User: How can a nanobody grip a helical surface where hydrophobic patches lie among charged side chains? The target is nigroxin B, a basic phospholipase A2 from Micrurus nigrocinctus.

Target: NLIDFKNMIKCTNTRHWVSFTNYGCYCGYGGSGTPVDELDKCCQVHDKCYDTAKHVCKCSPSMTMYSYDCSEGKLTCKDNNTKCKDFVCNCDRTAALCFAKAPYNNKNFKIDPTKGCQ

Starting nanobody: QLQLVESGGGLVQPGGSLRLSCEASGSVSSILVMAWYRQAPGKQRELVAWISSRGSTLYADSVKGRFTISRDNAKNTVYLQMNSLRPEDTAIYYCAATAFEGTSVDLHWGKGTPVTVSS

Reply: It has to cover the nonpolar patches while satisfying the polar groups around them, and this design does so mostly through CDR2 and CDR3. Every structure and binding change here is computed, with no measurement to confirm it. Numbering is sequential along each chain, not by an antibody scheme. Each trial mutates the incumbent, the best binder so far, and is judged against it.

User: Is binding impaired by p.Arg54Ser?

Reply: Yes, it is predicted to be impaired. In CDR2, Arg54 forms a salt bridge with target Asp79 and a hydrogen bond to the Cys77 backbone. Serine probably lacks the reach and charge to replace them, and the variant has no reliable modelled placement.

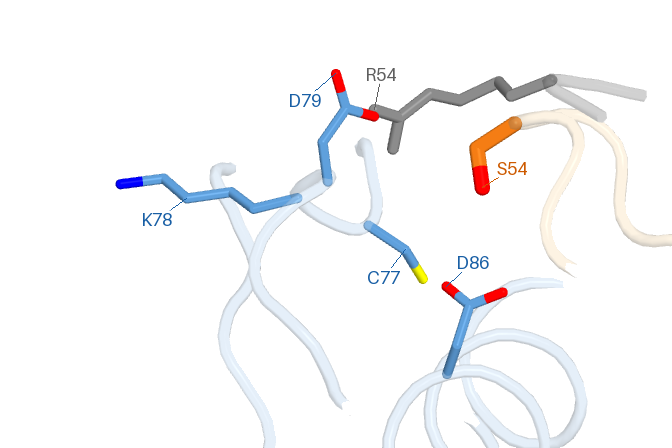
The p.Arg54Ser site with target Cys77, Asp79 and Asp86, showing the old side chain gray, the new one orange and target residues blue. Dashes in these pictures mark polar contacts in a single prediction; only those that persist from model to model count as bonds in the text.

User: Is the interaction likely to be reinforced by p.Arg54Ile, p.Gly102Trp and p.Thr103Tyr together?

Reply: No, it is predicted to be undermined. Isoleucine cannot keep Arg54's salt bridge, and two bulky rings enter CDR3 where Gly102 grazes target Lys101 and Thr103 rests against it. With no dependable pose, the three effects cannot be separated.

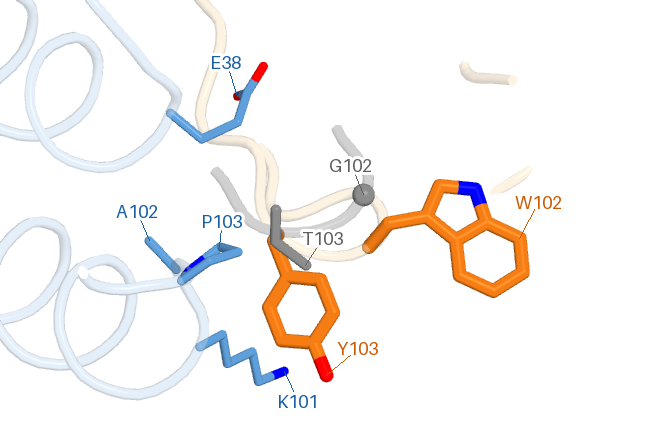
Mutations p.Thr103Tyr and p.Gly102Trp with target Glu38, Lys101 and Ala102.

User: If I introduce p.Thr98Gln, what happens to binding?

Reply: Predicted binding decreases. Thr98 in CDR3 only brushes target Thr94, and the variant's placement is uncertain, so the contacts do not explain the loss.

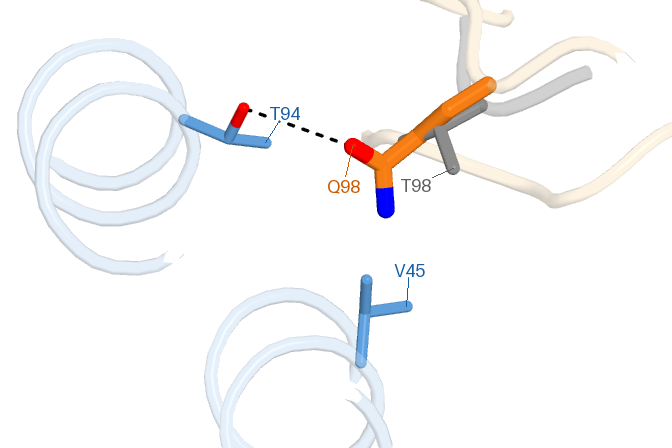
The p.Thr98Gln site with target Val45 and Thr94.

User: Classify p.Leu107Glu as affinity-enhancing, affinity-reducing or neutral.

Reply: Affinity-enhancing, by prediction, so it joins the incumbent. Leu107 in CDR3 has no lasting target contact, whereas glutamate just reaches target Lys48. Attraction to this basic protein may help, though the contact is marginal.

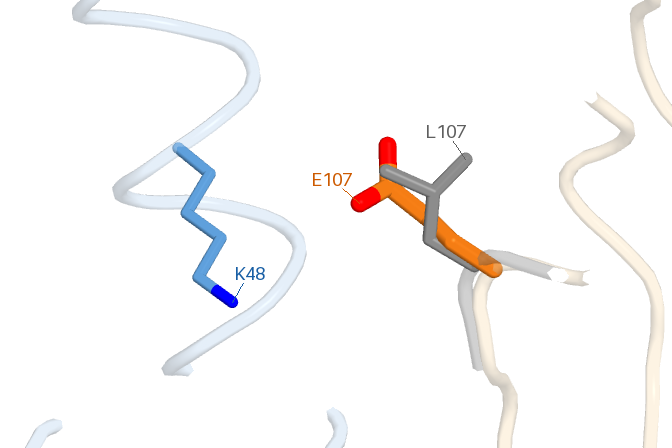
The p.Leu107Glu site with target Lys48.

User: Is p.Phe100Asp predicted to strengthen or weaken binding?

Reply: It is predicted to weaken it greatly. The Phe100 ring in CDR3 lies against target Leu97, Cys98 and Lys101. A small carboxylate is costly to bury and presumably cannot cover that patch. No convincing pose emerges.

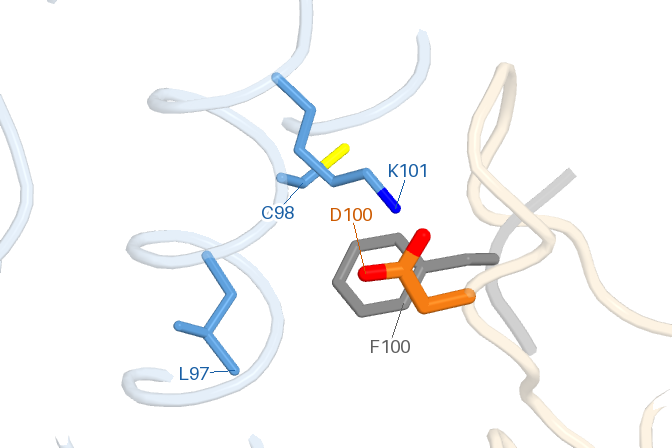
The p.Phe100Asp variant laid onto the incumbent's pose, with target Leu97, Cys98 and Lys101.

User: What happens to binding with p.Trp50Ile, p.Thr57Glu and p.Thr103Tyr?

Reply: It is expected to fall sharply. In CDR2, Trp50 covers target Phe87 and Asn90 and Thr57 skims Lys83, while binder Thr103 bonds backbone to backbone with target Ala102. Losing the broad indole could matter, but the pose is unresolved and no mutation is isolated.

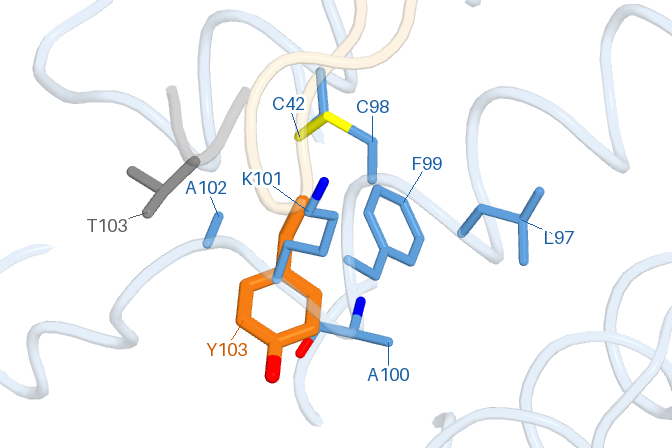
The p.Thr103Tyr site laid onto the incumbent's pose, with target Cys98, Lys101 and Ala102.

User: Does p.Val105Leu impair binding?

Reply: Yes, modelled binding is impaired. Leucine meets the same target residues as valine: Val45, Thr94 and Cys98. However, binder Arg54, Thr103 and Ser104 lose their hydrogen bonds to the target backbone, suggesting that the extra bulk nudges the loops out of position.

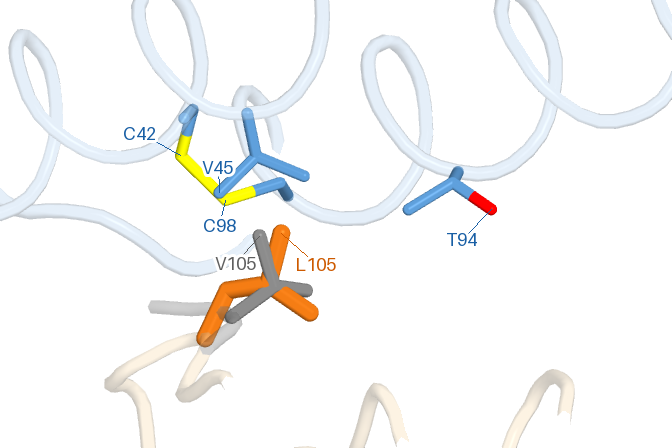
The p.Val105Leu site with target Val45, Thr94 and Cys98.

User: Is p.Ser104Arg likely to reinforce the interaction?

Reply: No, it is predicted to undermine it severely. Ser104 in CDR3 nestles against target Glu38 and hydrogen-bonds to its backbone. Arginine has the complementary charge but yields no reliable pose, perhaps because so close an approach needs a small residue.

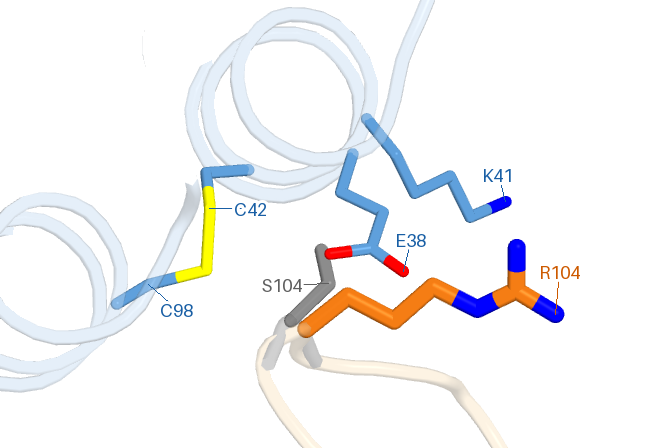
The p.Ser104Arg site with target Glu38, Lys41 and Cys42.

User: Suppose I introduce p.Leu32Ile, p.Ala99Gly and p.Ser104Arg. What happens to binding?

Reply: Computed binding decreases steeply, with no settled pose. Leu32 in CDR1 leans on target Thr94, and binder Ala99 has no stable partner. The arginine is very damaging alone, so it may suffice to explain this result.

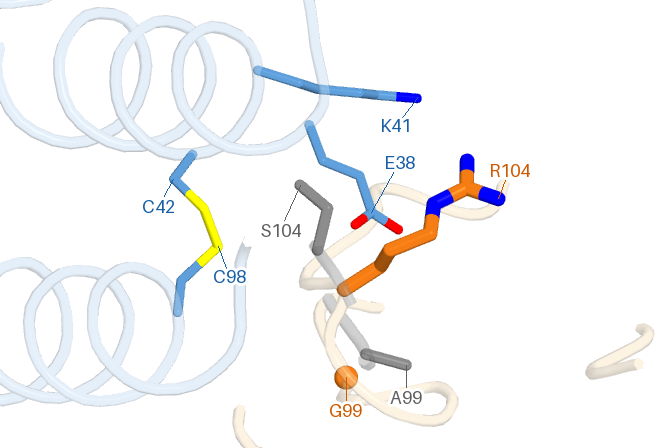
Mutations p.Ser104Arg and p.Ala99Gly with target Glu38, Lys41 and Cys42.

User: How would you classify the affinity effect of p.Phe100Met, p.Gly102Thr and p.Val105Ala together?

Reply: Strongly affinity-reducing in the prediction. Gly102 has no steady contact in the incumbent, but Phe100 and Val105 cover the patch around target Cys98. Replacing the ring and trimming the valine plausibly erodes that packing, although the new arrangement is uncertain.

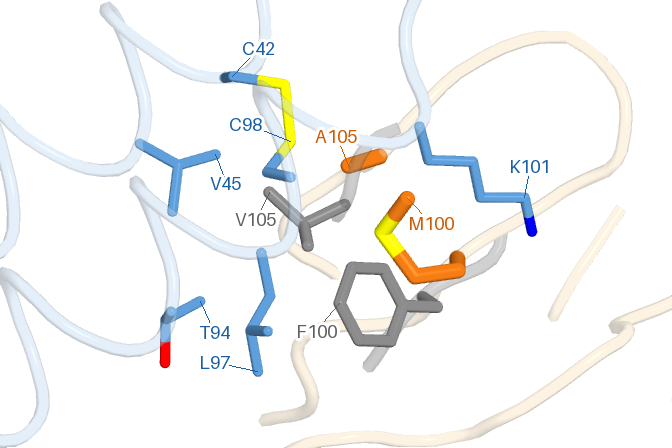
Mutations p.Val105Ala and p.Phe100Met with target Val45, Leu97 and Cys98.

User: Should p.Ser56Lys strengthen or weaken binding?

Reply: It is predicted to weaken it markedly. Ser56 in CDR2 hydrogen-bonds to target Asp86. Lysine could in principle pair with that acid, but no trustworthy pose appears; it may be too long for a gap that suits a hydroxyl.

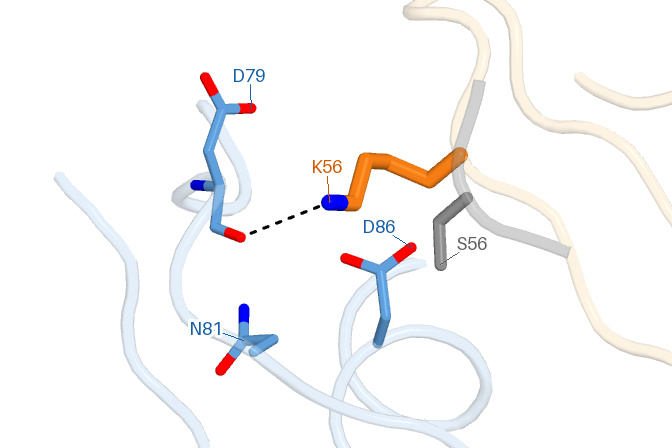
The p.Ser56Lys site with target Asp79, Asn81 and Asp86.

User: What happens to binding in the p.Ser29Asp variant?

Reply: Predicted binding goes up, and the mutation is kept. Neither residue at this CDR1 position steadily touches the target. Elsewhere, framework Leu47 gains packing against target Thr52, while binder Phe100 loses it with Cys98. Long-range attraction to a basic target is possible, but the contacts offer no clear explanation.

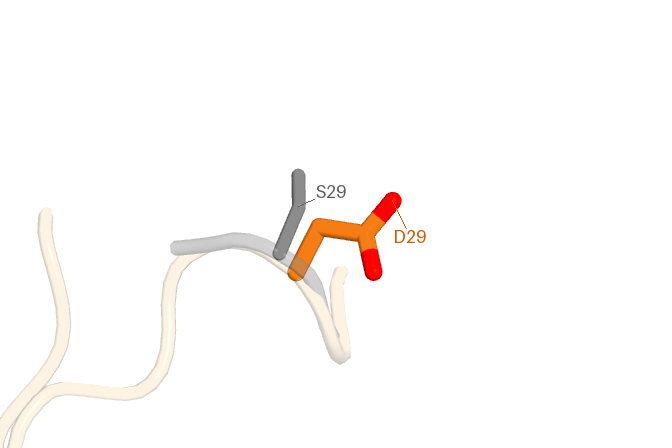
The p.Ser29Asp site, with no target residue close enough to draw.

User: Is binding impaired by p.Leu58Phe?

Reply: Yes, heavily, according to the prediction. Leu58 in CDR2 fits among target Val56, Cys57 and Phe87. Phenylalanine is also hydrophobic, yet the variant cannot be placed with confidence, suggesting that a larger, flat ring is a poor fit here.

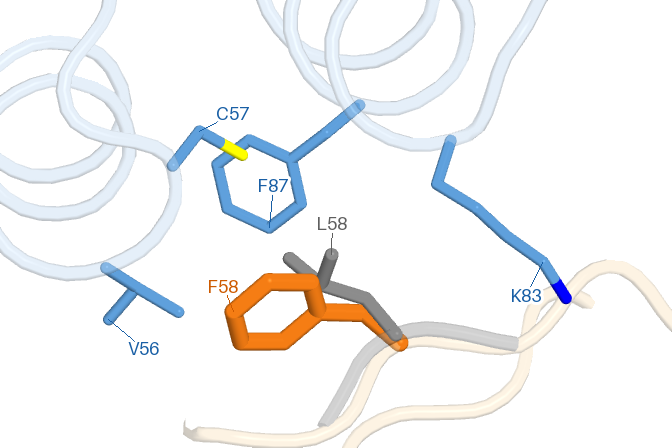
The p.Leu58Phe variant laid onto the incumbent's pose, with target Val56, Cys57 and Phe87.

User: Are p.Arg54Gly, p.Thr103Gly and p.Glu107Tyr likely to reinforce the interaction?

Reply: No, it is expected to be badly undermined. In the incumbent, Arg54 forms salt bridges with target Asp79 and Asp86, Thr103 bonds to target Ala102, and Glu107 grazes target Lys48. Both binder charges disappear, and the glycines may loosen the loops. The pose is unclear, as is each mutation's share.

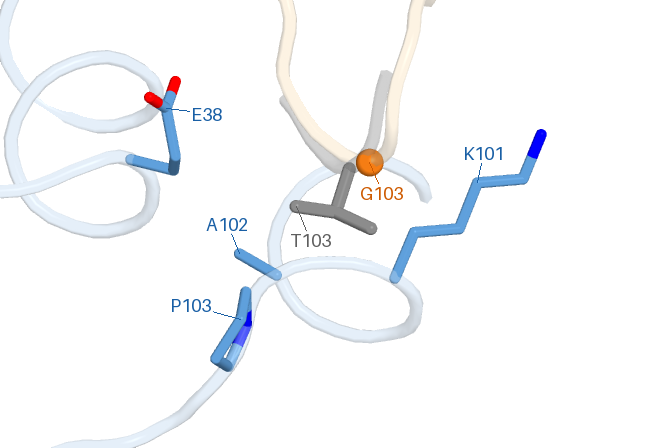
The p.Thr103Gly site with target Glu38, Lys101 and Ala102.

User: If I introduce p.Phe100Met alone, what happens to binding?

Reply: Modelled binding decreases greatly. Phe100 sits against target Leu97 and Lys101, and methionine gives no dependable pose. Hydrophobicity alone seems insufficient, so the ring's broad, rigid face probably matters.

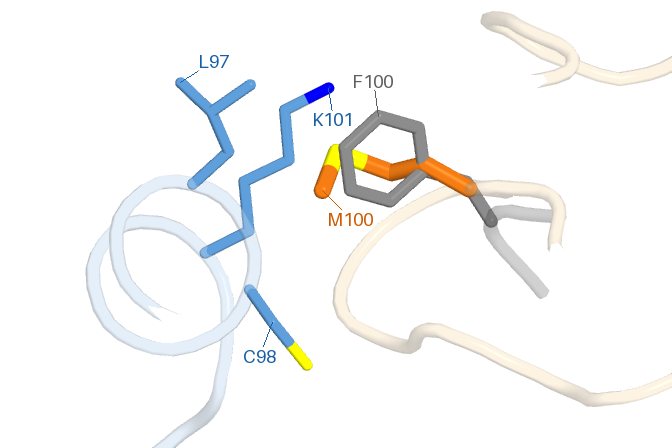
The p.Phe100Met site with target Leu97, Cys98 and Lys101.

User: Classify the combination of p.Val33Asp, p.Thr98Lys and p.Thr103Ser by its effect on affinity.

Reply: It is predicted to be strongly affinity-enhancing, and all three enter the incumbent. Lys98 packs against target Val45, presumably through its long aliphatic stem, where threonine only brushes it. Ser103 keeps the backbone bond to target Ala102, while Asp33 in CDR1 gives up valine's faint touch on target Asn90. Binder Leu58 also gains contact with Lys83, and Phe100 regains Cys98. No single mutation can be credited.

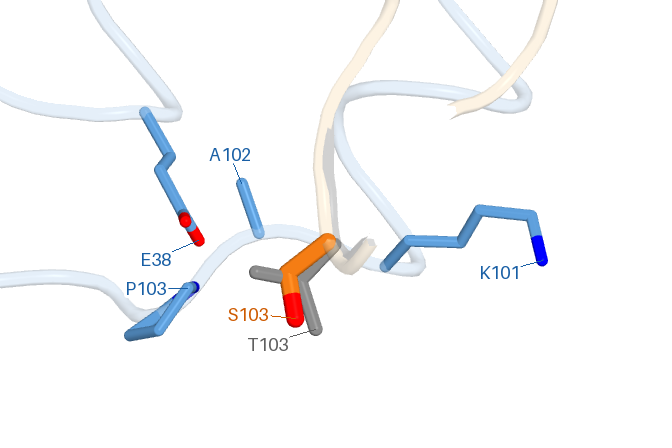
The p.Thr103Ser site with target Glu38, Lys101 and Ala102.

User: On this incumbent, is p.Phe100Asp predicted to strengthen or weaken binding?

Reply: It is again predicted to weaken it greatly. Aspartate forms a salt bridge with target Lys101, but the ring's packing is gone. Despite new contacts elsewhere in CDR3, Lys98 leaves target Val45 for Thr94, and Ser103 and Ser104 lose their bonds to the target backbone. An ion pair apparently cannot repay those losses.

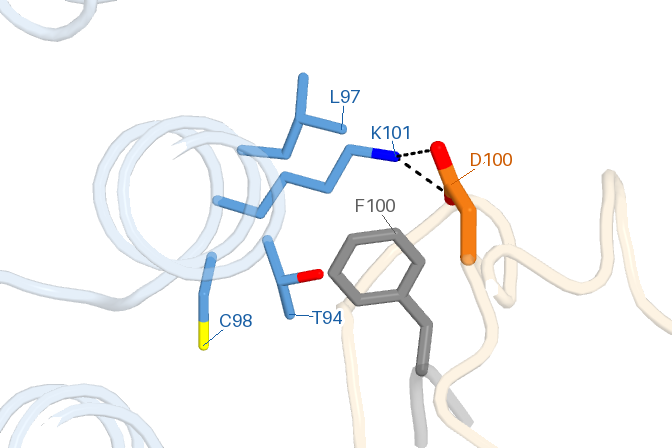
The p.Phe100Asp site with target Thr94, Leu97, Cys98 and Lys101.

User: What happens to binding with p.Leu32His, p.Thr57Val and p.Ser104Lys?

Reply: It is expected to drop sharply. Histidine puts a polar ring where Leu32 meets target Thr94, valine cannot keep the hydrogen bond Thr57 now makes to target Lys83, and lysine may crowd target Glu38. Any of these could contribute, and the pose is uncertain.

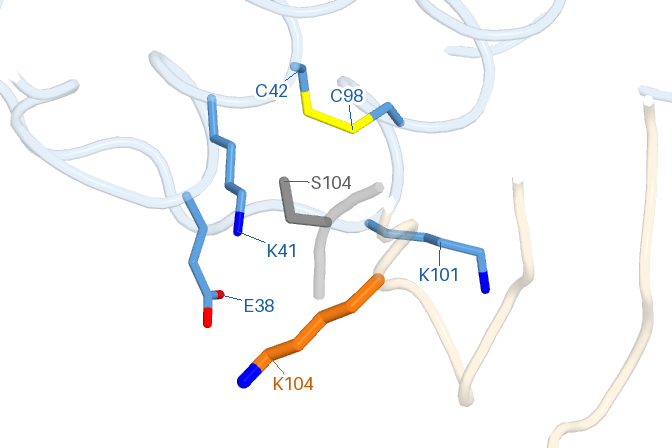
The p.Ser104Lys site laid onto the incumbent's pose, with target Glu38, Lys41 and Cys42.

User: Which design is best overall?

Reply: The one carrying p.Ser29Asp, p.Val33Asp, p.Thr98Lys, p.Thr103Ser and p.Leu107Glu. Its predicted binding is far better than the starting design's, and its interface is modelled with confidence.

Sequence: QLQLVESGGGLVQPGGSLRLSCEASGSVDSILDMAWYRQAPGKQRELVAWISSRGSTLYADSVKGRFTISRDNAKNTVYLQMNSLRPEDTAIYYCAAKAFEGSSVDEHWGKGTPVTVSS

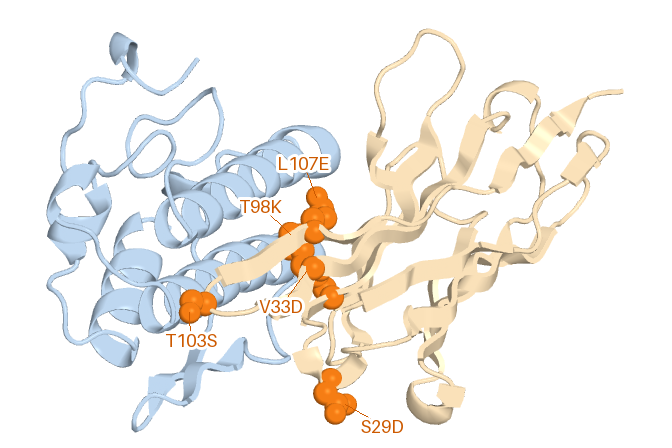
The whole final complex, with the target pale blue, the binder pale orange and side chains that differ from the start as orange spheres.

User: What does this target want from a binder?

Reply: The predictions favor closely fitted hydrophobic side chains: an aromatic Phe100 on target Leu97, Cys98 and Lys101, a compact Val105 on target Val45 and Cys98, and a branched Leu58 among target Val56, Cys57 and Phe87. Binder Trp50 and Lys98 add packing, though neither is tested alone.

Around these, they favor Arg54 paired with target Asp79, and small hydroxyl residues at binder positions 56 and 104 for target Asp86 and the Glu38 backbone. Binder position 103 bonds to target Ala102 through its backbone, as either serine or threonine. Acidic residues are favored at peripheral positions 29 and 107.

They disfavor long cations at 56 or 104 despite the neighboring target acids, extra bulk at 58 or 105, and giving up the ring at 100, even for a salt bridge.